An asparagine stood out at the binding site on the target, a type II toxin-antitoxin system VapC family toxin from Flavobacteriales. Its amide, able both to donate and to accept hydrogen bonds, projected from a helix among valine, leucine and phenylalanine side chains. A more polar stretch, rich in lysine and glutamine, lay alongside. The binder was a nanobody, numbered here sequentially along its chain, as is the target. All structures and effects described came from structure prediction, and no binding was measured.

Target sequence: MRILIDANIIIYSAHKDKESLRKWLQKQSLSISSINQLEVLGYHKITKEEIVLSKNFFSLCQIISITQTIIEEAIKFRQEKSMSLGDSIVAASAKENNLPIATANIKDFEHI

Starting nanobody: EVQLVESGGGLVQAGGSLRLSCVASGIDISSNIMAWYRQPPGNERDWVATILGEKTAYADSVKGRFTVSRDNAKNTLYLQMNSLEPEDTATYYCWDLQYNIWGQGTLVTVSS

The two are predicted to dock like this:
Amino acid sequence: MRILIDANIIIYSAHKDKESLRKWLQKQSLSISSINQLEVLGYHKITKEEIVLSKNFFSLCQIISITQTIIEEAIKFRQEKSMSLGDSIVAASAKENNLPIATANIKDFEHI
Amino acid sequence: EVQLVESGGGLVQAGGSLRLSCVASGIDISSNIMAWYRQPPGNERDWVATILGEKTAYADSVKGRFTVSRDNAKNTLYLQMNSLEPEDTATYYCWDLQYNIWGQGTLVTVSS
Repeated sequence: MRILIDANIIIYSAHKDKESLRKWLQKQSLSISSINQLEVLGYHKITKEEIVLSKNFFSLCQIISITQTIIEEAIKFRQEKSMSLGDSIVAASAKENNLPIATANIKDFEHI
Repeated sequence: EVQLVESGGGLVQAGGSLRLSCVASGIDISSNIMAWYRQPPGNERDWVATILGEKTAYADSVKGRFTVSRDNAKNTLYLQMNSLEPEDTATYYCWDLQYNIWGQGTLVTVSS
């Protein structure tokens, strides 16, 4: 299945007891927005271990660039409901690419 | 207790091939993200390839020449290196996501 994942799924999949999540992910065609790369790799307290983990995970994903079309869709989403910049870009990226979103925070995306 | 052991390095002439092995003990590699890195003499460790299940990704410098694979029955990760060039000279390391550990490395020297 083709899916758009968020940064929390990456962090979650690294946990020792999340083997079933890792097994599920290996069966999917993975995409991630470049905004999620920024959120994870740009975190000021990120450790060297987290960088290695995250970059390896990102290498297995198709990276979706933030285009002007995606920005225009994100603007519409934010006019409909209060959303973070990051969440609106993820939602717009998913809509533009016809991808379901795999997220731990489904409530923030329910209006879409 | 958890251990990764690389082998298969050696001296090879430019244009030659080598197959590296990384034997894992104490972990199951079948649903784990695994990677190969290399450290050229006097340089930092560079990413080479990542694998999760059937998914693979490669650094641009090795695409089309190197193939990462695994044998789940032997709990072993492989790196097939073809069309080797002197710039491929490095110590090669395998890495795993679950425990964030590295092997001891295996030296590959490519002579012109």

In the starting model, that asparagine, Asn56, formed hydrogen bonds with the binder's framework Tyr37 and CDR2 Thr50. CDR2 also reached the target's Gln26, Gln28 and Leu60, while CDR1 lay against Lys23 and Phe57, and CDR3 against Ala14, Val52 and Leu53. Each design was made from, and compared with, the best one so far, called the working design.

## Design 1: positions 33 and 56

With alanine in place of both Ile33 in CDR1 and Thr56 in CDR2, the nanobody ranked far worse. Ile33 had rested on the target's Phe57 and Leu60, whereas Thr56 only grazed Leu60. No reliable pose emerged. A methyl group may have covered this hydrophobic patch too poorly, although the two changes were not separated.

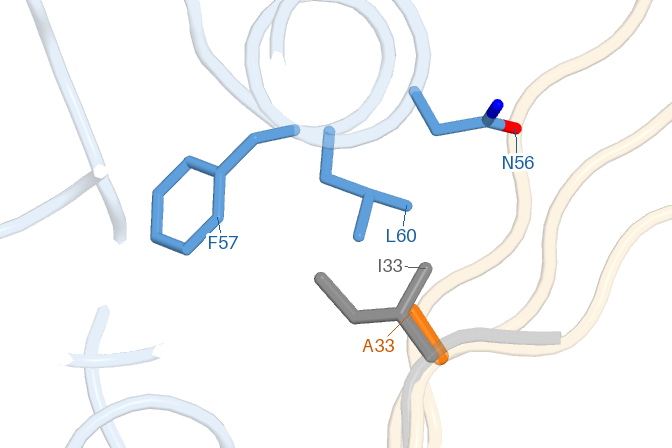
Alanine (orange) in place of Ile33 (gray), overlaid on the earlier pose beside target Asn56, Phe57 and Leu60 (blue). Dashes in these pictures mark polar contacts in a single prediction; a bond that most other predictions lack is treated as absent in the text.

## Design 2: positions 52, 55 and 57

Aspartate in place of Leu52, proline in place of Lys55 and glycine in place of Ala57, all in CDR2, were predicted to destabilize the complex greatly. Leu52 had lain against target Gln26 and Leu60, and Ala57 against Ser59. Lys55 had contacted Gln26 and Leu30 and hydrogen-bonded to the Gln28 backbone. The variant could not be placed with confidence, perhaps because aspartate brought charge to a nonpolar contact, or because proline had no donor for that bond.

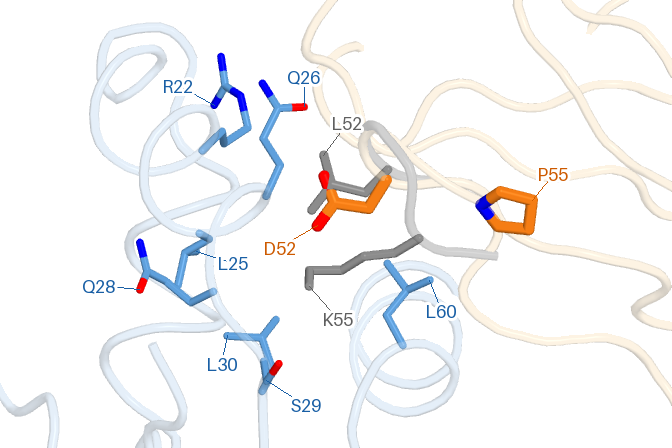
Proline in place of Lys55 and aspartate in place of Leu52, overlaid on the earlier pose near target Gln26, Gln28 and Leu60.

## Design 3: positions 50, 52 and 100

This design carried asparagine in place of Thr50, isoleucine in place of Leu52 and histidine in place of Asn100, and ranked far worse. Thr50 had hydrogen-bonded to target Asn56 and Ser59 while touching Leu60; Asn100, in CDR3, had met Glu49. The new contacts were uncertain. Since both CDR2 changes roughly preserved polarity, side-chain shape may have mattered there.

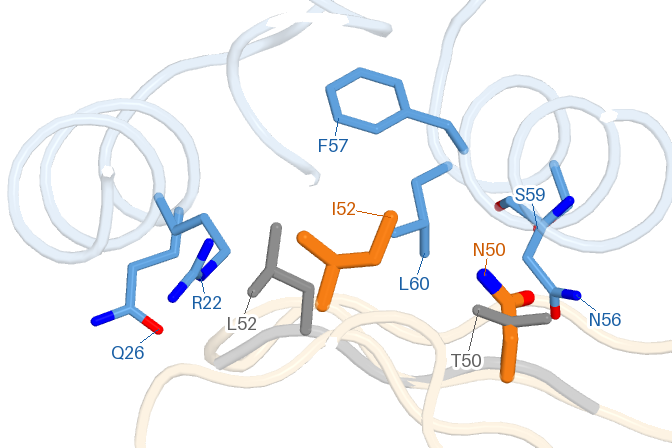
Asparagine in place of Thr50 and isoleucine in place of Leu52, overlaid on the earlier pose near target Asn56, Ser59 and Leu60.

## Design 4: positions 55, 56 and 98

Tyrosine in place of Lys55, serine in place of Thr56 and methionine in place of Gln98 brought a large predicted destabilization, with no dependable pose. Thr56 and CDR3's Gln98 had only brushed the target, the latter at Ala14, Lys16 and Arg22. Suspicion therefore fell mainly on tyrosine, whose rigid ring might not reproduce lysine's bond to the Gln28 backbone.

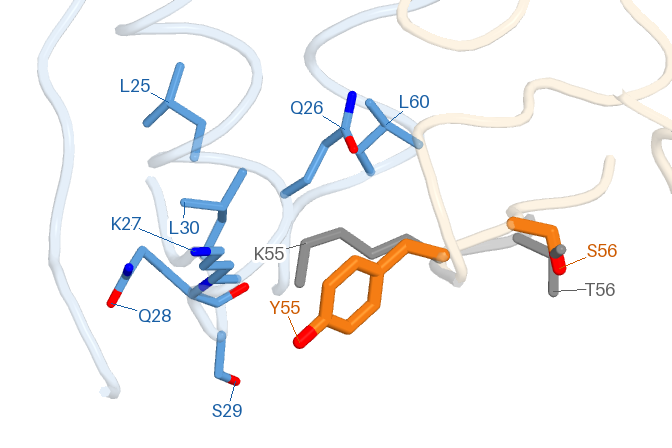
Tyrosine in place of Lys55 and serine in place of Thr56, with target Gln26, Gln28, Leu30 and Leu60.

## Design 5: positions 50 and 52

The nanobody with tyrosine in place of Thr50 and serine in place of Leu52 ranked far worse. Both original residues had bordered target Leu60, and the variant's position was unresolved. Tyrosine was plausibly too bulky for the space beside Asn56, and serine too small and polar to replace leucine's packing.

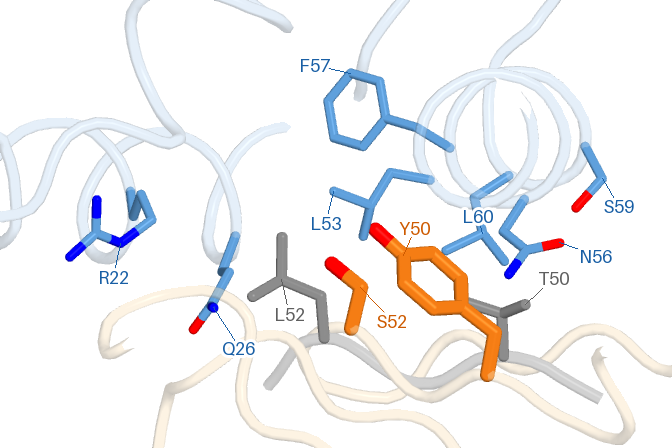
Tyrosine in place of Thr50 and serine in place of Leu52, with target Gln26, Asn56 and Leu60.

## Design 6: positions 33 and 97

Glycine in place of Ile33, paired with isoleucine in place of Leu97, was predicted to destabilize the complex severely. No convincing arrangement was found. Glycine removed the side chain that had covered target Phe57 and Leu60, while isoleucine moved the branch point of a CDR3 residue fitted against Ala14 and Leu53. Either could have spoiled hydrophobic packing.

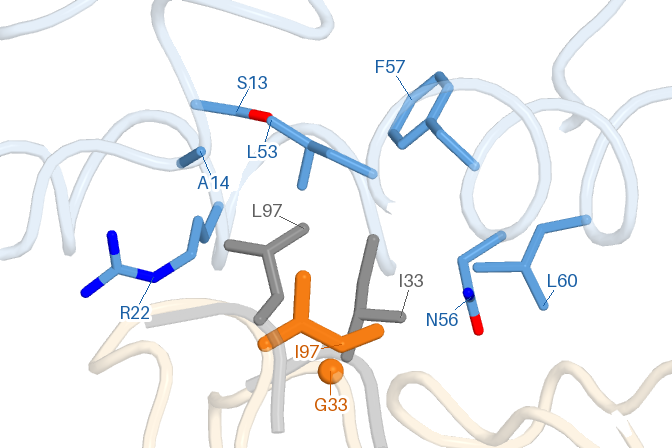
Isoleucine in place of Leu97 and glycine in place of Ile33, with target Ala14, Leu53, Phe57 and Leu60.

## Design 7: positions 31 and 32

With threonine in place of Ser31 and histidine in place of Asn32, both in CDR1, the nanobody ranked better. Ser31 had simply leaned on target Lys23; Thr31 contacted Glu19 as well and made a hydrogen bond through its backbone to Arg22. His32 just reached Arg22, whereas Asn32 had made no consistent contact.

Elsewhere, the binder's Gln98 gained a hydrogen bond to the backbone of target Ser13. In exchange, Ile33 lost its packing with Leu60, Thr50 its bond to Ser59, and Trp95 its contact with Leu53. Threonine's extra methyl may have helped seat CDR1 against the aliphatic stems of the charged target residues, but neither change was tested alone. Both entered the working design.

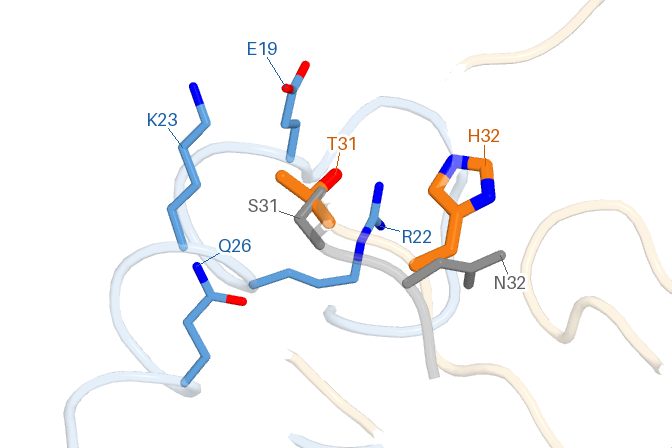
Threonine in place of Ser31 and histidine in place of Asn32, with target Glu19, Arg22 and Lys23.

## Design 8: positions 55 and 97

Asparagine in place of Lys55 and isoleucine in place of Leu97 together ranked far worse than the new working design. Asn55 preserved the hydrogen bond to the target's Gln28 backbone but lay against Leu60 instead of Gln26 and Leu30. Ile97 kept Leu53 and exchanged Ala14 for Asn56. Nearby, the binder's Trp95 lost its packing with Asn56, and Gln98 with Lys16. These losses suggested that a β-branched residue unsettled CDR3, without excluding a cost from Asn55.

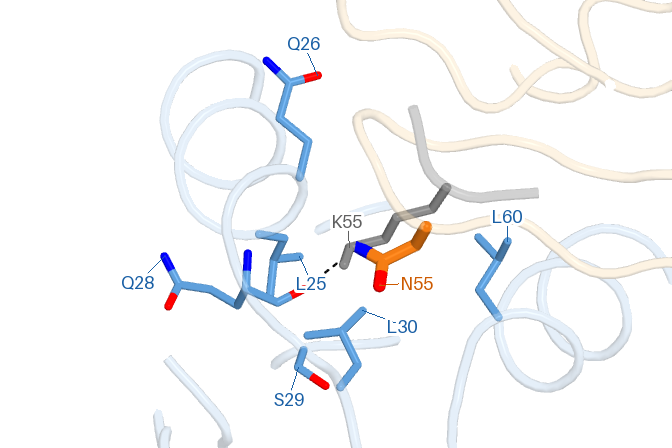
Asparagine in place of Lys55, with target Gln26, Gln28, Leu30 and Leu60.

## Design 9: positions 56, 57 and 97

Combining arginine in place of Thr56, tyrosine in place of Ala57 and isoleucine in place of Leu97 was predicted to be strongly destabilizing. The new contacts could not be trusted. Tyrosine may have crowded target Ser59, where alanine's methyl had sufficed, and isoleucine may again have disturbed the contact with Ala14. Arginine added bulk and charge at a position that had scarcely reached Leu60.

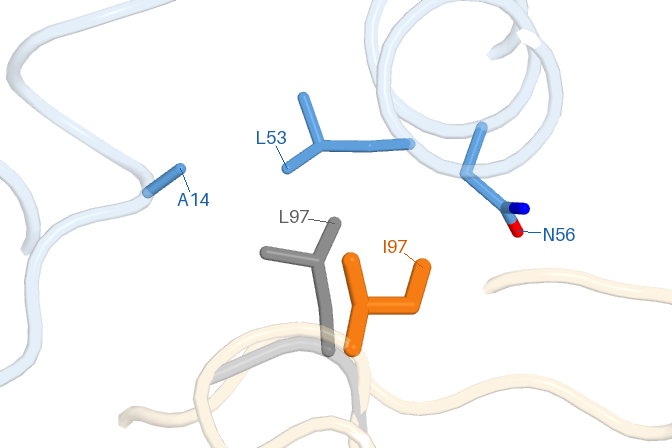
Isoleucine in place of Leu97, overlaid on the earlier pose near target Ala14, Leu53 and Asn56.

## Design 10: positions 31 and 53

A design with valine in place of Thr31 and histidine in place of Gly53 ranked far worse and had no well-defined pose. Valine kept threonine's shape but removed a hydroxyl amid target Glu19, Arg22 and Lys23. Gly53, in CDR2, now only skimmed Gln26, so its contacts explained little, though the loop may have needed glycine's small size or backbone freedom.

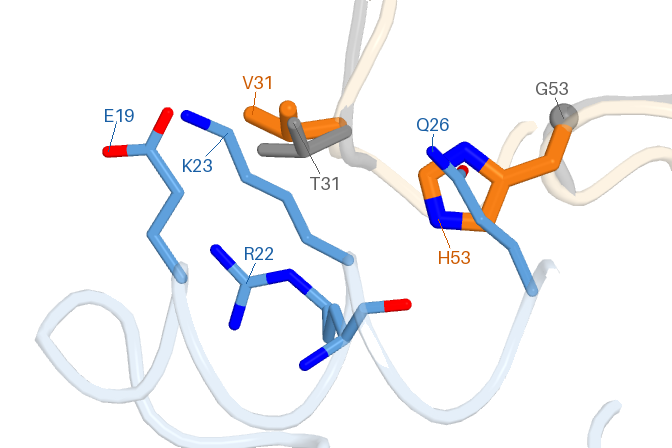
Valine in place of Thr31 and histidine in place of Gly53, overlaid on the earlier pose near target Glu19, Arg22, Lys23 and Gln26.

## Design 11: positions 31, 52 and 98

Serine in place of Thr31, threonine in place of Leu52 and arginine in place of Gln98 were predicted to destabilize the complex greatly, leaving its geometry uncertain. Gln98 had bonded to the target's Ser13 backbone and lain against Lys16 and Arg22, where another positive charge could be repelled. Serine undid an earlier change, and threonine offered Leu60 less nonpolar surface than leucine had.

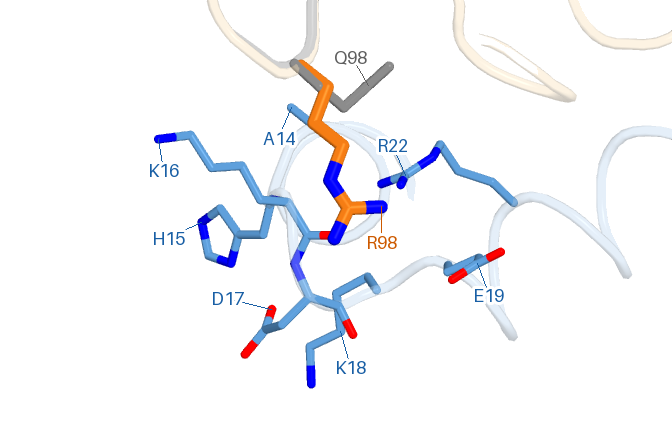
Arginine in place of Gln98, overlaid on the earlier pose near target Ala14, Lys16 and Arg22.

## Design 12: positions 52, 55 and 99

With isoleucine in place of Leu52, arginine in place of Lys55 and methionine in place of Tyr99, the design ranked far worse. It lacked a credible pose, and no single cause was evident. The CDR2 changes conserved hydrophobicity and charge but may have fitted poorly around target Gln26 and Gln28, while methionine removed the CDR3 ring that had flanked Lys16.

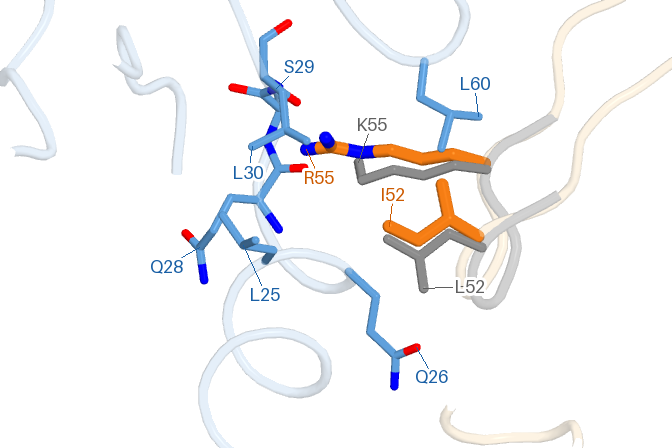
Arginine in place of Lys55 and isoleucine in place of Leu52, with target Gln26, Gln28, Leu30 and Leu60.

## Design 13: positions 50 and 53

For alanine in place of Thr50 and tyrosine in place of Gly53, the prediction was a much less stable complex, with no secure placement. Alanine lacked the hydroxyl for bonding to target Asn56 and offered less surface to Leu60. Tyrosine, like histidine before it, may have been too large for the loop beside Gln26.

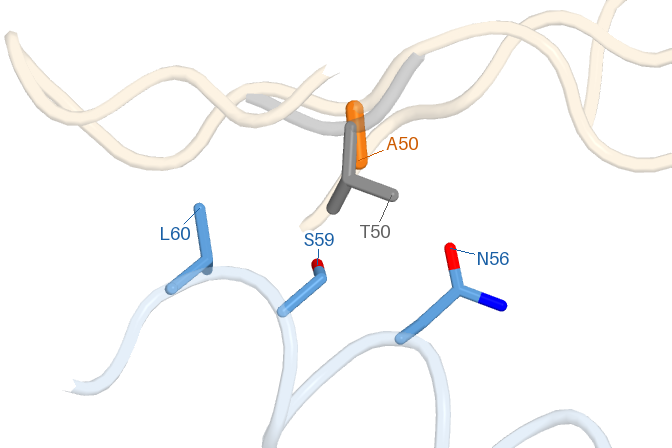
Alanine in place of Thr50, overlaid on the earlier pose near target Asn56, Ser59 and Leu60.

## Design 14: positions 50 and 57

Isoleucine in place of Thr50, together with methionine in place of Ala57, ranked far worse. The interface could not be modelled reliably. Isoleucine retained threonine's β-branch but not its ability to hydrogen-bond to target Asn56, and methionine may have crowded Ser59. Every replacement of Thr50 had fared badly, though always alongside other changes.

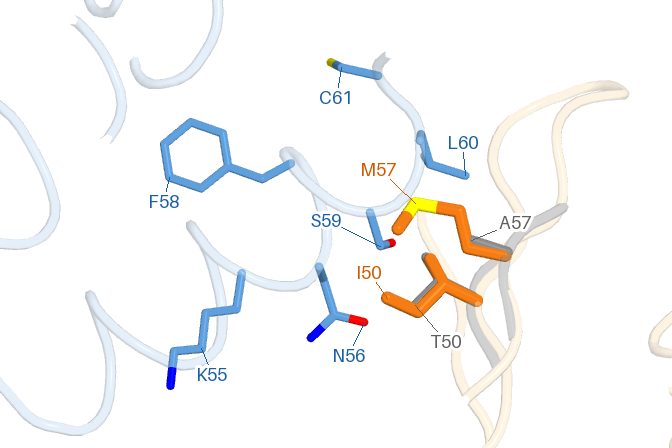
Isoleucine in place of Thr50 and methionine in place of Ala57, overlaid on the earlier pose near target Asn56, Ser59 and Leu60.

## Design 15: positions 52 and 99

Lysine in place of Leu52 and aspartate in place of Tyr99 were predicted to destabilize the complex severely. Aspartate could in principle pair with target Lys16, but no trustworthy pose supported this. It gave up tyrosine's broad packing surface, while lysine probably put a charge too near the target's nonpolar Leu60.

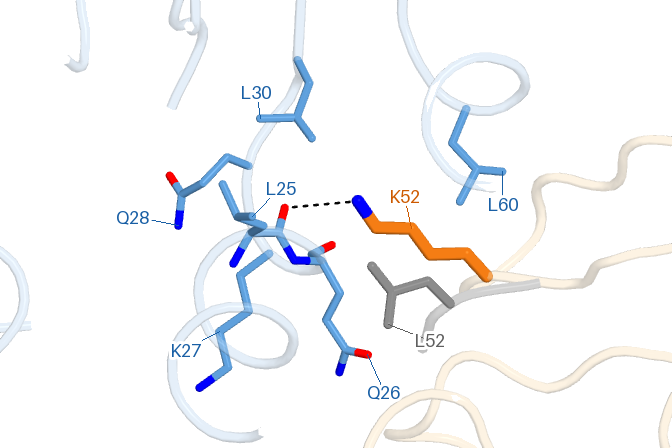
Lysine in place of Leu52, with target Gln26, Leu30 and Leu60.

## Design 16: positions 32, 35 and 98

The design bearing tryptophan in place of His32 and tyrosine in place of both Ala35 and Gln98 ranked far worse. In CDR1, His32 had lightly touched target Arg22, and Ala35 had just reached Asn56. With the pose undetermined, crowding by the larger rings was one possible cause, and loss of Gln98's bond to the Ser13 backbone another.

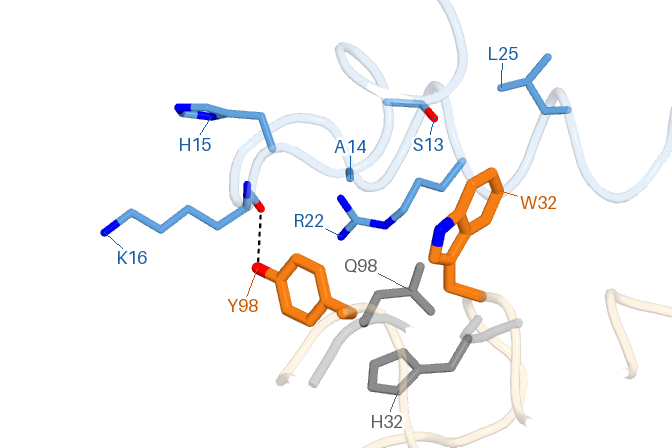
Tyrosine in place of Gln98 and tryptophan in place of His32, with target Ser13, Lys16 and Arg22.

## Design 17: positions 51, 55 and 57

Phenylalanine in place of Ile51, asparagine in place of Lys55 and glycine in place of Ala57 were predicted to stabilize the complex. Asn55 held the hydrogen bond to the target's Gln28 backbone and the contact with Leu30, and traded Gln26 for Leu60. Phe51 grazed Leu60, where Ile51 had had no lasting contact, and Gly57 only brushed Ser59 and Leu60. The binder's Ser30 and Glu54 gained backbone hydrogen bonds to Gln26, the latter to its main chain, and Thr50 recovered its bond to Ser59.

Smaller side chains at 55 and 57 may have let CDR2 settle closer, although no change was isolated. Their acceptance here suggested that designs 2 and 8 had suffered from their other changes, or that these residues depended on their neighbours. All three changes joined the working design.

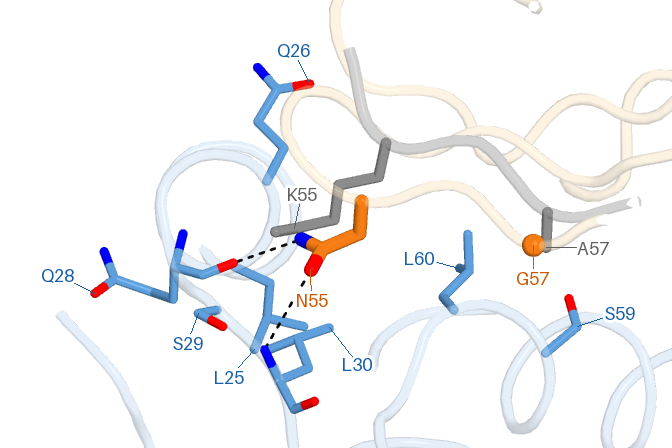
Asparagine in place of Lys55 and glycine in place of Ala57, with target Gln28, Leu30, Ser59 and Leu60.

## Design 18: positions 53, 57 and 99

With lysine in place of Gly53, glutamine in place of Gly57 and phenylalanine in place of Tyr99, the nanobody ranked far worse and had no clear position on the target. Phenylalanine kept the ring that had met target Lys16, losing only a hydroxyl. The likelier cost came from replacing two glycines with long side chains, which could have held CDR2 away from Gln26 and Ser59.

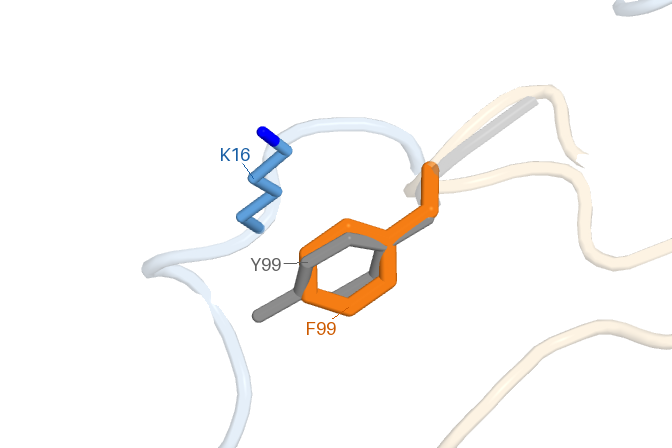
Phenylalanine in place of Tyr99, overlaid on the earlier pose near target Lys16.

## The resulting interface

Design 17 was the best overall, ranking far better than the start, with a confidently predicted interface. It carried Thr31, His32, Phe51, Asn55 and Gly57.

Final nanobody: EVQLVESGGGLVQAGGSLRLSCVASGIDISTHIMAWYRQPPGNERDWVATFLGENTGYADSVKGRFTVSRDNAKNTLYLQMNSLEPEDTATYYCWDLQYNIWGQGTLVTVSS

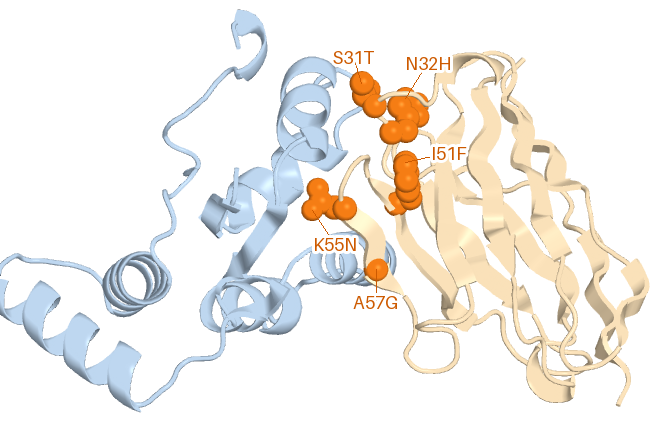
The final complex, with the target pale blue, the binder pale orange and the side chains that differ from the start as orange spheres.

The predictions favored a binder that met target Asn56 with hydroxyl groups, from Tyr37 and Thr50, and covered the surrounding surface with well-fitted hydrophobic side chains: Ile33 on Phe57, Leu52 on Leu60, Trp47 on Ser59, Trp95 on Val52, and Leu97 on Ala14 and Leu53. Along the polar stretch, they favored neutral amides bonded to the target's backbone, Asn55 at Gln28 and Gln98 at Ser13 and Ala14, with Thr31 against Lys23 and Tyr99 against Lys16. Target Gln26 was held by the binder's framework Arg70 and the backbones of Ser30 and Glu54.

The predictions disfavored designs with bulky residues at binder positions 53 or 57, a shortened side chain at 33, polar or charged residues at 52, or any replacement of Thr50 or Gln98. Even isoleucine in place of Leu52 or Leu97 appeared only in designs that ranked far worse. Because changes always came in groups, these preferences remained inferences, but together they pointed to a compact CDR2, closely matched nonpolar shapes and hydrogen bonds to the target's exposed backbone.